# A minibinder against a Kutzneria PASTA domain-containing protein

The surface covered by the binder lay on a PASTA domain-containing protein from Kutzneria sp. It combined helix, strand and loop, mixing aliphatic and aromatic side chains with charged ones.

Target sequence: MPDLVGKTVWDADNAVPFGTRLLLVDGTGAHRKVVWPGSWQVCKQDPAAGTPLTSATAVTLTVVKLEEKC

Starting minibinder, 94 residues: QSLMDVLEEAFSEFVLEEQGRVSRAEAAASFQFAFRQYRGEIRSIEDAREFFRDVAEEYAENYLGIKDEDGIEEALDAADDVFDRHYDRLRRAA

In silico complex, binder last:
């Protein structure tokens, strides 16, 4: 599992194996859609960096816009 | 013609008309990402309109720099106009 915290959602998507399911959670609780993945940053990830990934592993990212604080 | 293809065409028209700083290729890639993430929520033409408005709103905020409520509403009105131009195609594809 790569370290995704601090990356944009775009870069995070590109850093995980092809076909990895990303589950995106708005860190502010406003339930906004992540449309422009280059405009959102990763605050938290699950599984943690270094965790072995399998084909069944879903990755949950807690995200906010670039101008927002984690 | 798929729902994604029609919506992407409509969004490209919206981006062109709003004179954004995003290339057509970047706009298309971002739209495809969003559609992939949220396609399971699009079950009707009304859902498709809501999705299109959400995409347009984030575009207006991030690439046009529009933060005020009135400016966002104008952008959403423009998005509705573009969506409506493709309504029959979208209804058939939905």
């Amino acid at each position: 599992m790569p370290d995704l915290v601090g990356k944009t959602v775009w870069d995070a998507d590109n850093a995980v194996p092809f076909g990895t399911r990303l589950l995106l959670v708005d860190g502010t609780g406003a339930h906004r859609k992540v449309v422009w993945p280059g405009s959102w940053q990763v605050c938290k990830q699950d599984p943690a960096a270094g965790t072995p990934l399998t084909s069944a592993t879903a990755v949950t990212l807690t995200v906010v816009k670039l101008e927002e604080k984690c | 013609q798929s729902l994604m293809d029609v919506l992407e065409e409509a969004f490209s028209e919206f981006v062109l008309e709003e004179q954004g700083r995003v290339s057509r290729a970047e706009a298309a890639a971002s739209f495809q990402f969003a559609f992939r993430q949220y396609r399971g929520e699009i079950r009707s033409i009304e859902d498709a309109r809501e999705f299109f408005r959400d995409v347009a709103e984030e575009y207006a905020e991030n690439y046009l720099g529009i933060k005020d409520e009135d400016g966002i509403e104008e952008a959403l009105d423009a998005a509705d106009d573009v969506f409506d131009r493709h309504y029959d195609r979208l209804r058939r594809a939905a």

Nothing was measured at the bench; all structures and effects on binding were computed. Each variant was made from, and compared with, the best design so far, called the reference. The first reference was the starting design, which could not be placed reliably on the target.

## The binder's second and third helices

Serine 30 to glutamine altered a second-helix residue with no assignable contacts. Taken on its own, it appeared binding-neutral in the prediction. The binder's placement remained uncertain.

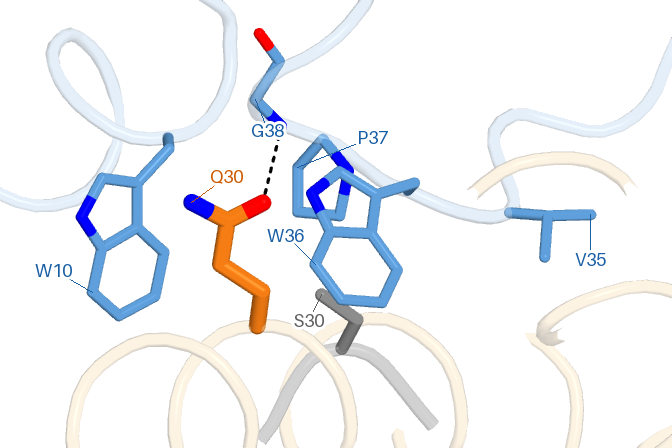
Serine 30 to glutamine, with the old side chain gray, the new one orange, and target Trp10 and Val35 through Gly38 blue. Dashes in these pictures mark polar contacts in a single prediction; the text goes by what most predictions agree on, which may be fewer bonds.

Arginine 36 to alanine, in the same helix, also replaced a residue without known partners. The predicted outcome was no real change in binding. Alanine made no lasting target contact.

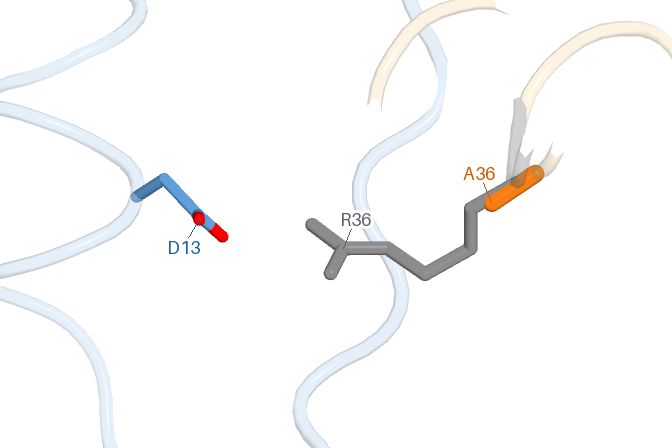
Arginine 36 to alanine, with target Asp13.

Tyrosine 59 to asparagine removed a third-helix ring whose contacts were undefined. With it, binding was expected to be comparable. Asparagine lay against target Trp36, without evident benefit.

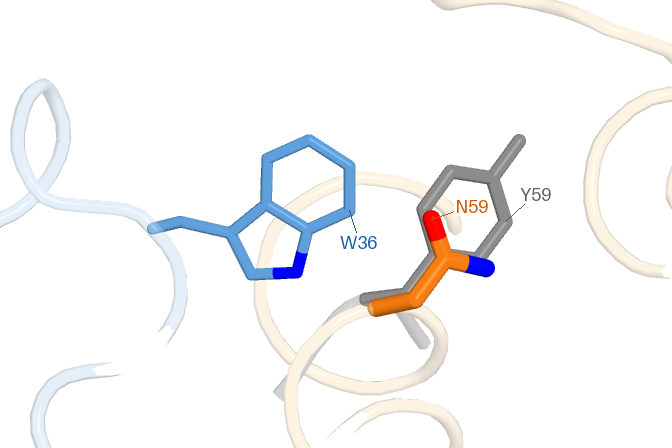
Tyrosine 59 to asparagine, with target Trp36.

Glutamate 58 to glutamine and asparagine 62 to threonine came together, at third-helix positions with no established contacts. This variant was predicted to bind more tightly and became the reference. Gln58 hydrogen-bonded to the backbone of target Lys33 and rested on Val35, while Thr62 grazed target Trp36, Ser39 and Lys65. An amide can donate a hydrogen bond where a carboxylate cannot, which may have helped, but neither change was tried alone.

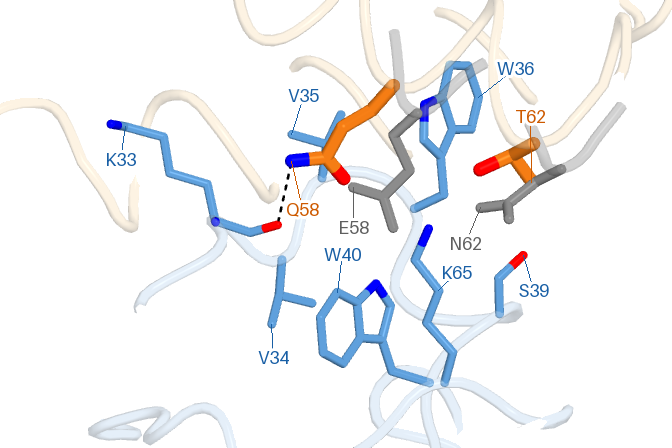
Glutamate 58 to glutamine and asparagine 62 to threonine, with target residues including Lys33, Val35, Trp36, Ser39 and Lys65.

## The contact face of the second helix

Phenylalanine 33 to tryptophan was paired with glutamine 37 to arginine. Phe33 had nestled against target Val9, Asp13, Leu24 and Pro37, and Gln37 against Leu24. Versus the reference, the pair was modelled to bind worse. Trp33 met target Val9, Trp10, Val34 and Pro37 and hydrogen-bonded to Asp13; Arg37 touched target Leu24 and bonded to the Leu22 backbone. These contacts did not explain the loss.

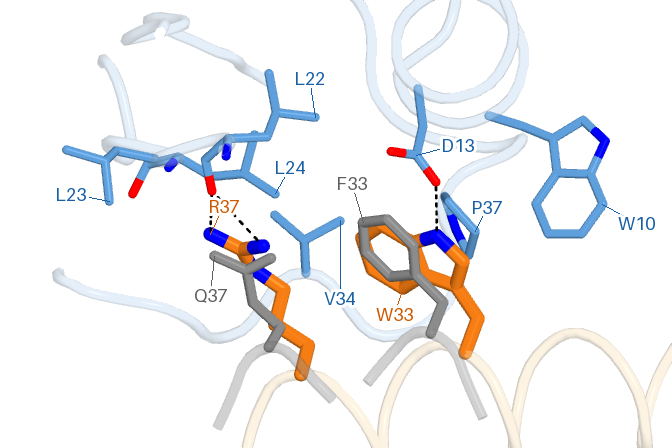
Phenylalanine 33 to tryptophan and glutamine 37 to arginine, with target residues including Trp10, Asp13, Leu22 and Leu24.

Alanine 27 to valine, where alanine brushed target Trp36, was next combined with glutamine 37 to arginine, beside target Leu24. Together they appeared to disfavor predicted binding strongly. No reliable placement emerged to show why.

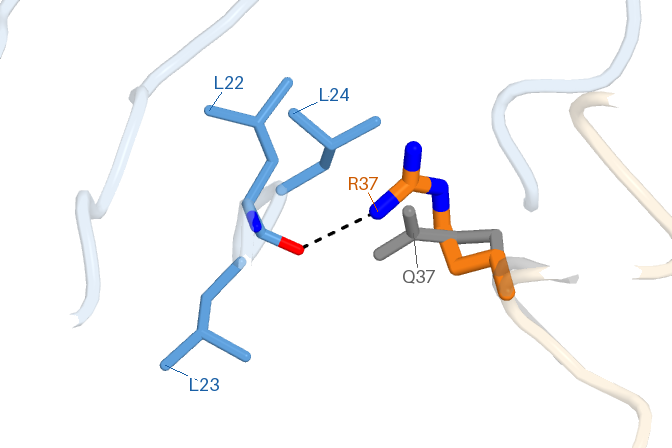
Glutamine 37 to arginine, with target Leu22, Leu23 and Leu24.

Alanine 27 to valine was then made alone, at the edge of target Trp36. The computed outcome was a loss of binding. Valine also only brushed that ring, but binder Val22 lost its contact with it, suggesting that the branched side chain disturbed neighboring packing.

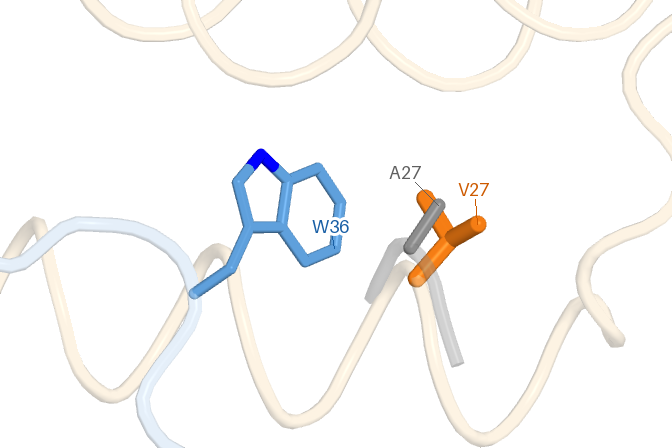
Alanine 27 to valine, with target Trp36.

Serine 30 to glutamine returned, now with the serine resting on target Trp36. Binding was expected to be poorer. Glutamine reached target Trp10, Trp36 and Pro37 and hydrogen-bonded to the Gly38 backbone, while binder Thr62 settled against target Ser39. Fitting a longer polar side chain here may have cost more than these contacts repaid.

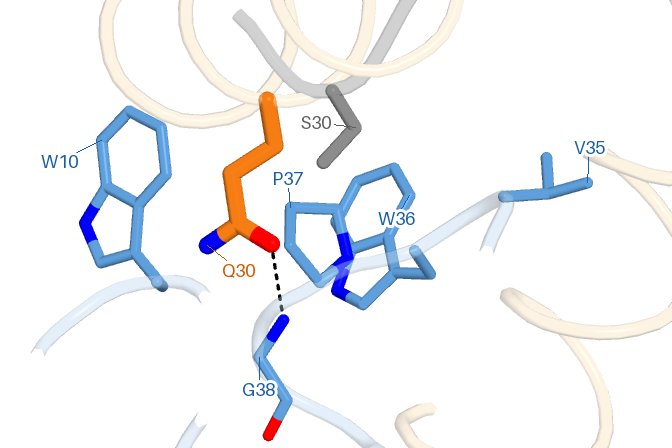
Serine 30 to glutamine, with target Trp10 and Val35 through Gly38.

Glutamate 41 to lysine reversed a charge that formed a salt bridge with target Lys33. The variant was predicted to bind less tightly. The new lysine found no steady partner, probably because attraction had given way to repulsion.

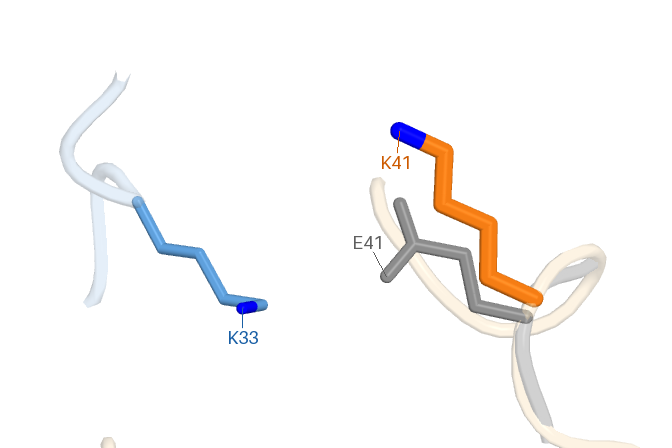
Glutamate 41 to lysine, with target Lys33.

Serine 30 to glutamine was combined with valine 55 to methionine in the third helix; the old residues touched target Trp36 and Val35, respectively. Versus the reference, modelled binding was worse. Gln30 contacted target Trp36 and Pro37, hydrogen-bonding to Trp36 and the Gly38 backbone, and Met55 spanned target Val35 and Trp36. Binder Gln58 gained a bond to the target's Trp36 backbone, but binder Phe33 traded target Leu24 for Leu22, and binder Asp54 lost its salt bridge to target Lys33. The added bulk may have shifted the interface.

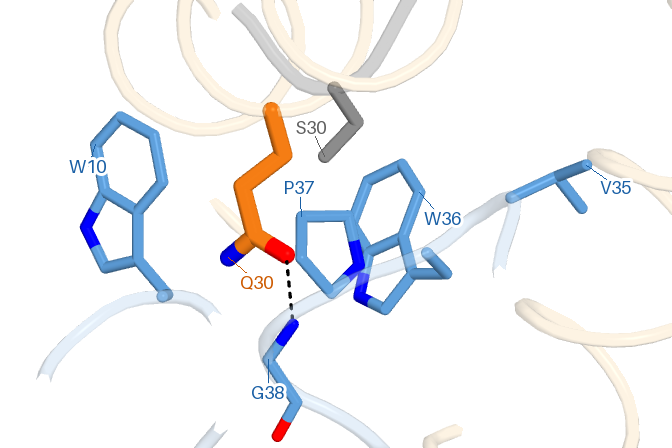
Serine 30 to glutamine, with target Trp10 and Val35 through Gly38.

Glutamine 37 to arginine was tried singly, at the contact with target Leu24. Taken on its own, it appeared to disfavor binding in the model. Arginine formed a salt bridge with target Asp13 and lay along Leu22 and Leu24, so the contacts offered no clear explanation.

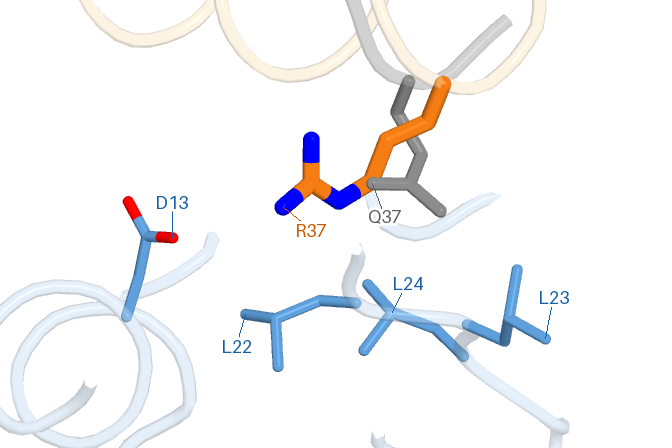
Glutamine 37 to arginine, with target Asp13 and Leu22 through Leu24.

Glutamine 37 to asparagine shortened the side chain on target Leu24 by one methylene. The predicted outcome was a loss of binding, and the placement became uncertain. Since arginine also fared worse, the site seemed to suit a neutral residue of glutamine's reach.

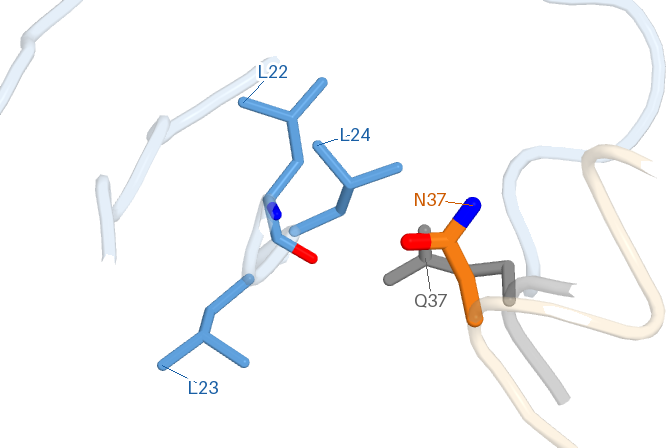
Glutamine 37 to asparagine, with target Leu22, Leu23 and Leu24.

Serine 30 to phenylalanine put a ring where serine met target Trp36. Binding was expected to be far poorer. The binder no longer had a dependable position, consistent with too little room here for either phenylalanine or glutamine.

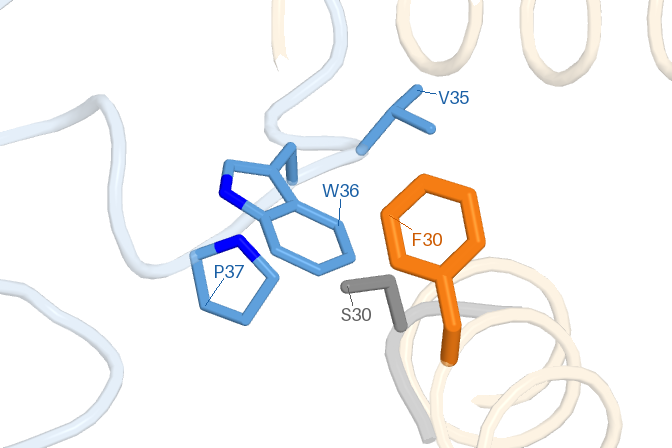
Serine 30 to phenylalanine, with target Val35, Trp36 and Pro37.

Phenylalanine 33 to methionine replaced the ring among target Val9, Asp13, Leu24 and Pro37. This variant was predicted to bind less tightly and could not be placed with confidence. A flexible chain probably filled this largely nonpolar patch less well than a flat, rigid ring.

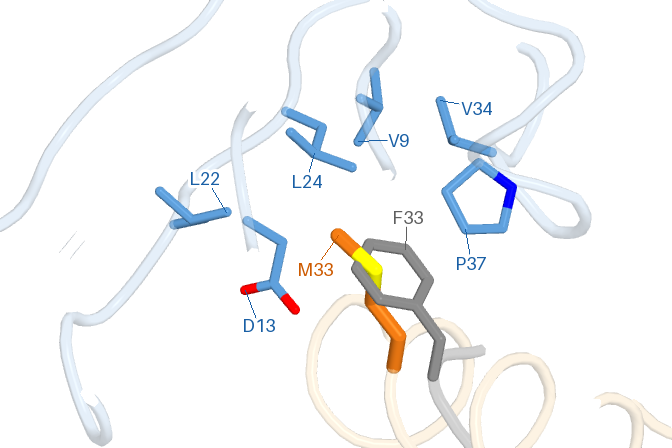
Phenylalanine 33 to methionine, with target residues including Val9, Asp13, Leu24 and Pro37.

## Around the target's Val35–Trp36 loop

Valine 55 to methionine was made alone, where valine leaned on target Val35. Versus the reference, it was computed to bind far better, and it was carried forward. Met55 kept that contact and added a backbone hydrogen bond with target Trp36. The longer, unbranched side chain may have seated the helix better against the loop, a benefit apparently masked earlier by binder Gln30.

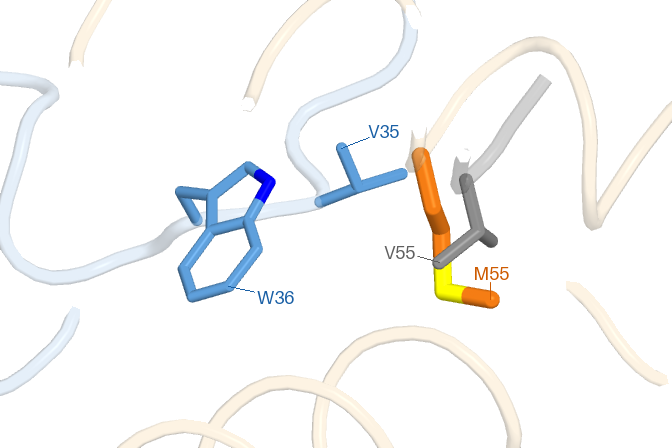
Valine 55 to methionine, with target Val35 and Trp36.

Alanine 34 to glycine removed a second-helix methyl group that pressed on target Val35. Taken on its own, it appeared to favor predicted binding, and it joined the reference. Glycine scarcely reached Val35, but binder Tyr38 and Phe51 now packed against that valine, and binder Met55 against target Trp36. Although glycine tends to destabilize helices, the freed space probably let larger neighbors close in.

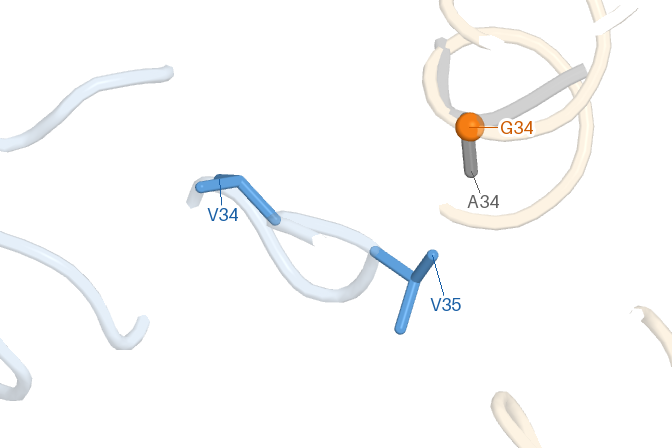
Alanine 34 to glycine, with target Val34 and Val35.

Valine 22 to tryptophan enlarged a binder loop residue lying against target Trp36. The modelled outcome was a large loss of binding. No trustworthy arrangement remained, perhaps because a second indole could not fit beside the target's.

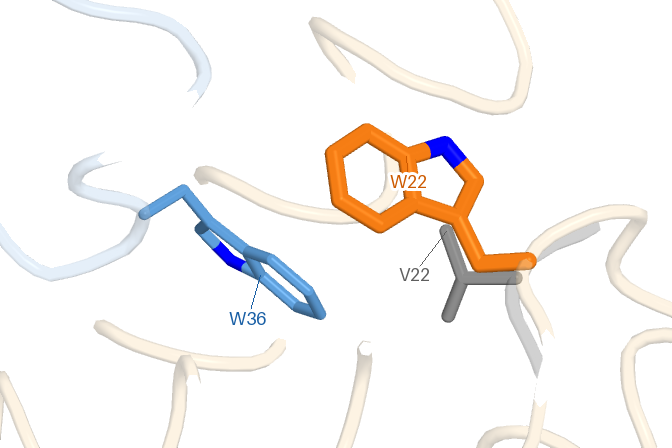
Valine 22 to tryptophan, laid onto the earlier design's pose, with target Trp36.

Alanine 27 to valine and glutamine 37 to arginine were paired again. Ala27 skimmed target Trp36, while Gln37 touched target Leu24 and now hydrogen-bonded to the Leu22 backbone. Binding was expected to be far poorer. Val27 and Arg37 only grazed those partners. Binder Glu26, Ser30 and Gln58 gained contacts with target Trp10, Pro37 and the Val35 backbone, respectively. However, target Trp36 lost its packing with binder Val22 and its hydrogen bond with Met55, and the binder's Asp54 salt bridge broke. Those losses probably outweighed the gains.

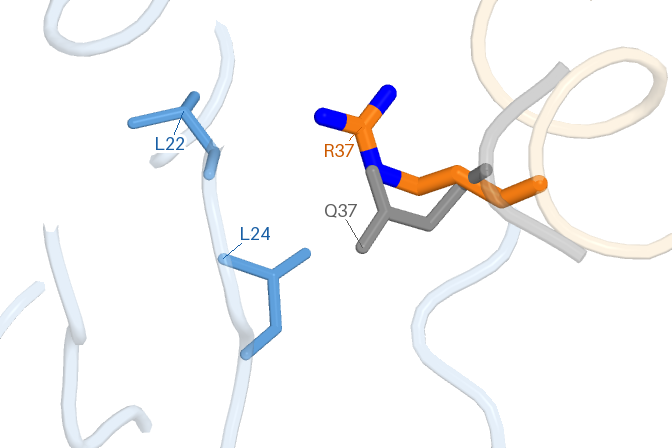
Glutamine 37 to arginine, with target Leu22 and Leu24.

Serine 30 to glutamine was applied to this reference, in which serine still touched target Trp36. The variant was predicted to bind far less tightly. Gln30 met target Trp10, Trp36 and Pro37, hydrogen-bonding to Trp36 and the Gly38 backbone. Binder Phe33 gained target Leu22, and binder Gln58 bonded to the target backbone at Val35 and Trp36. Yet binder Val22, Gln37 and Asp54 lost their respective links to target Trp36, Leu22 and Lys33, again suggesting that bulk here displaced contacts elsewhere.

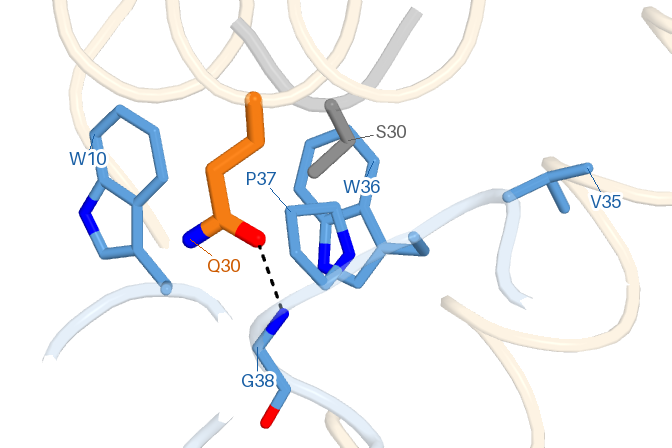
Serine 30 to glutamine, with target Trp10 and Val35 through Gly38.

## The interface as a whole

The best design carried glutamate 58 to glutamine, asparagine 62 to threonine, valine 55 to methionine and alanine 34 to glycine. It was predicted to bind far better than the start, with a confidently modelled interface.

Final sequence: QSLMDVLEEAFSEFVLEEQGRVSRAEAAASFQFGFRQYRGEIRSIEDAREFFRDMAEQYAETYLGIKDEDGIEEALDAADDVFDRHYDRLRRAA

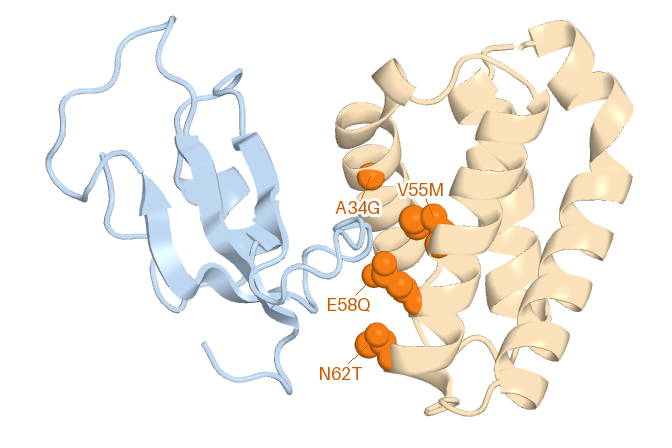
The final complex, with the target pale blue, the binder pale orange, and side chains differing from the start as orange spheres.

The predictions favored a binder that enclosed the target's Val35 and Trp36 in largely nonpolar side chains. Binder Tyr38, Phe51, Met55 and Gln58 surrounded the valine, while Phe11, Val22, Ser30, Met55, Tyr59 and Tyr63 surrounded the tryptophan. Methionine was preferred to valine at binder position 55, with small residues at 27, 30 and 34. Beside this core, the binder's phenyl ring at 33 and glutamine at 37 covered target Leu24. Acidic groups completed the site: binder Glu41 and Asp54 paired with target Lys33, and binder Glu61 with target Lys65.

On the binder, the predictions disfavored extra bulk at 22, 27 or 30, methionine at 33, arginine or asparagine at 37, and a positive charge at 41. They favored preserving the fit around the target's loop over adding contacts at its expense.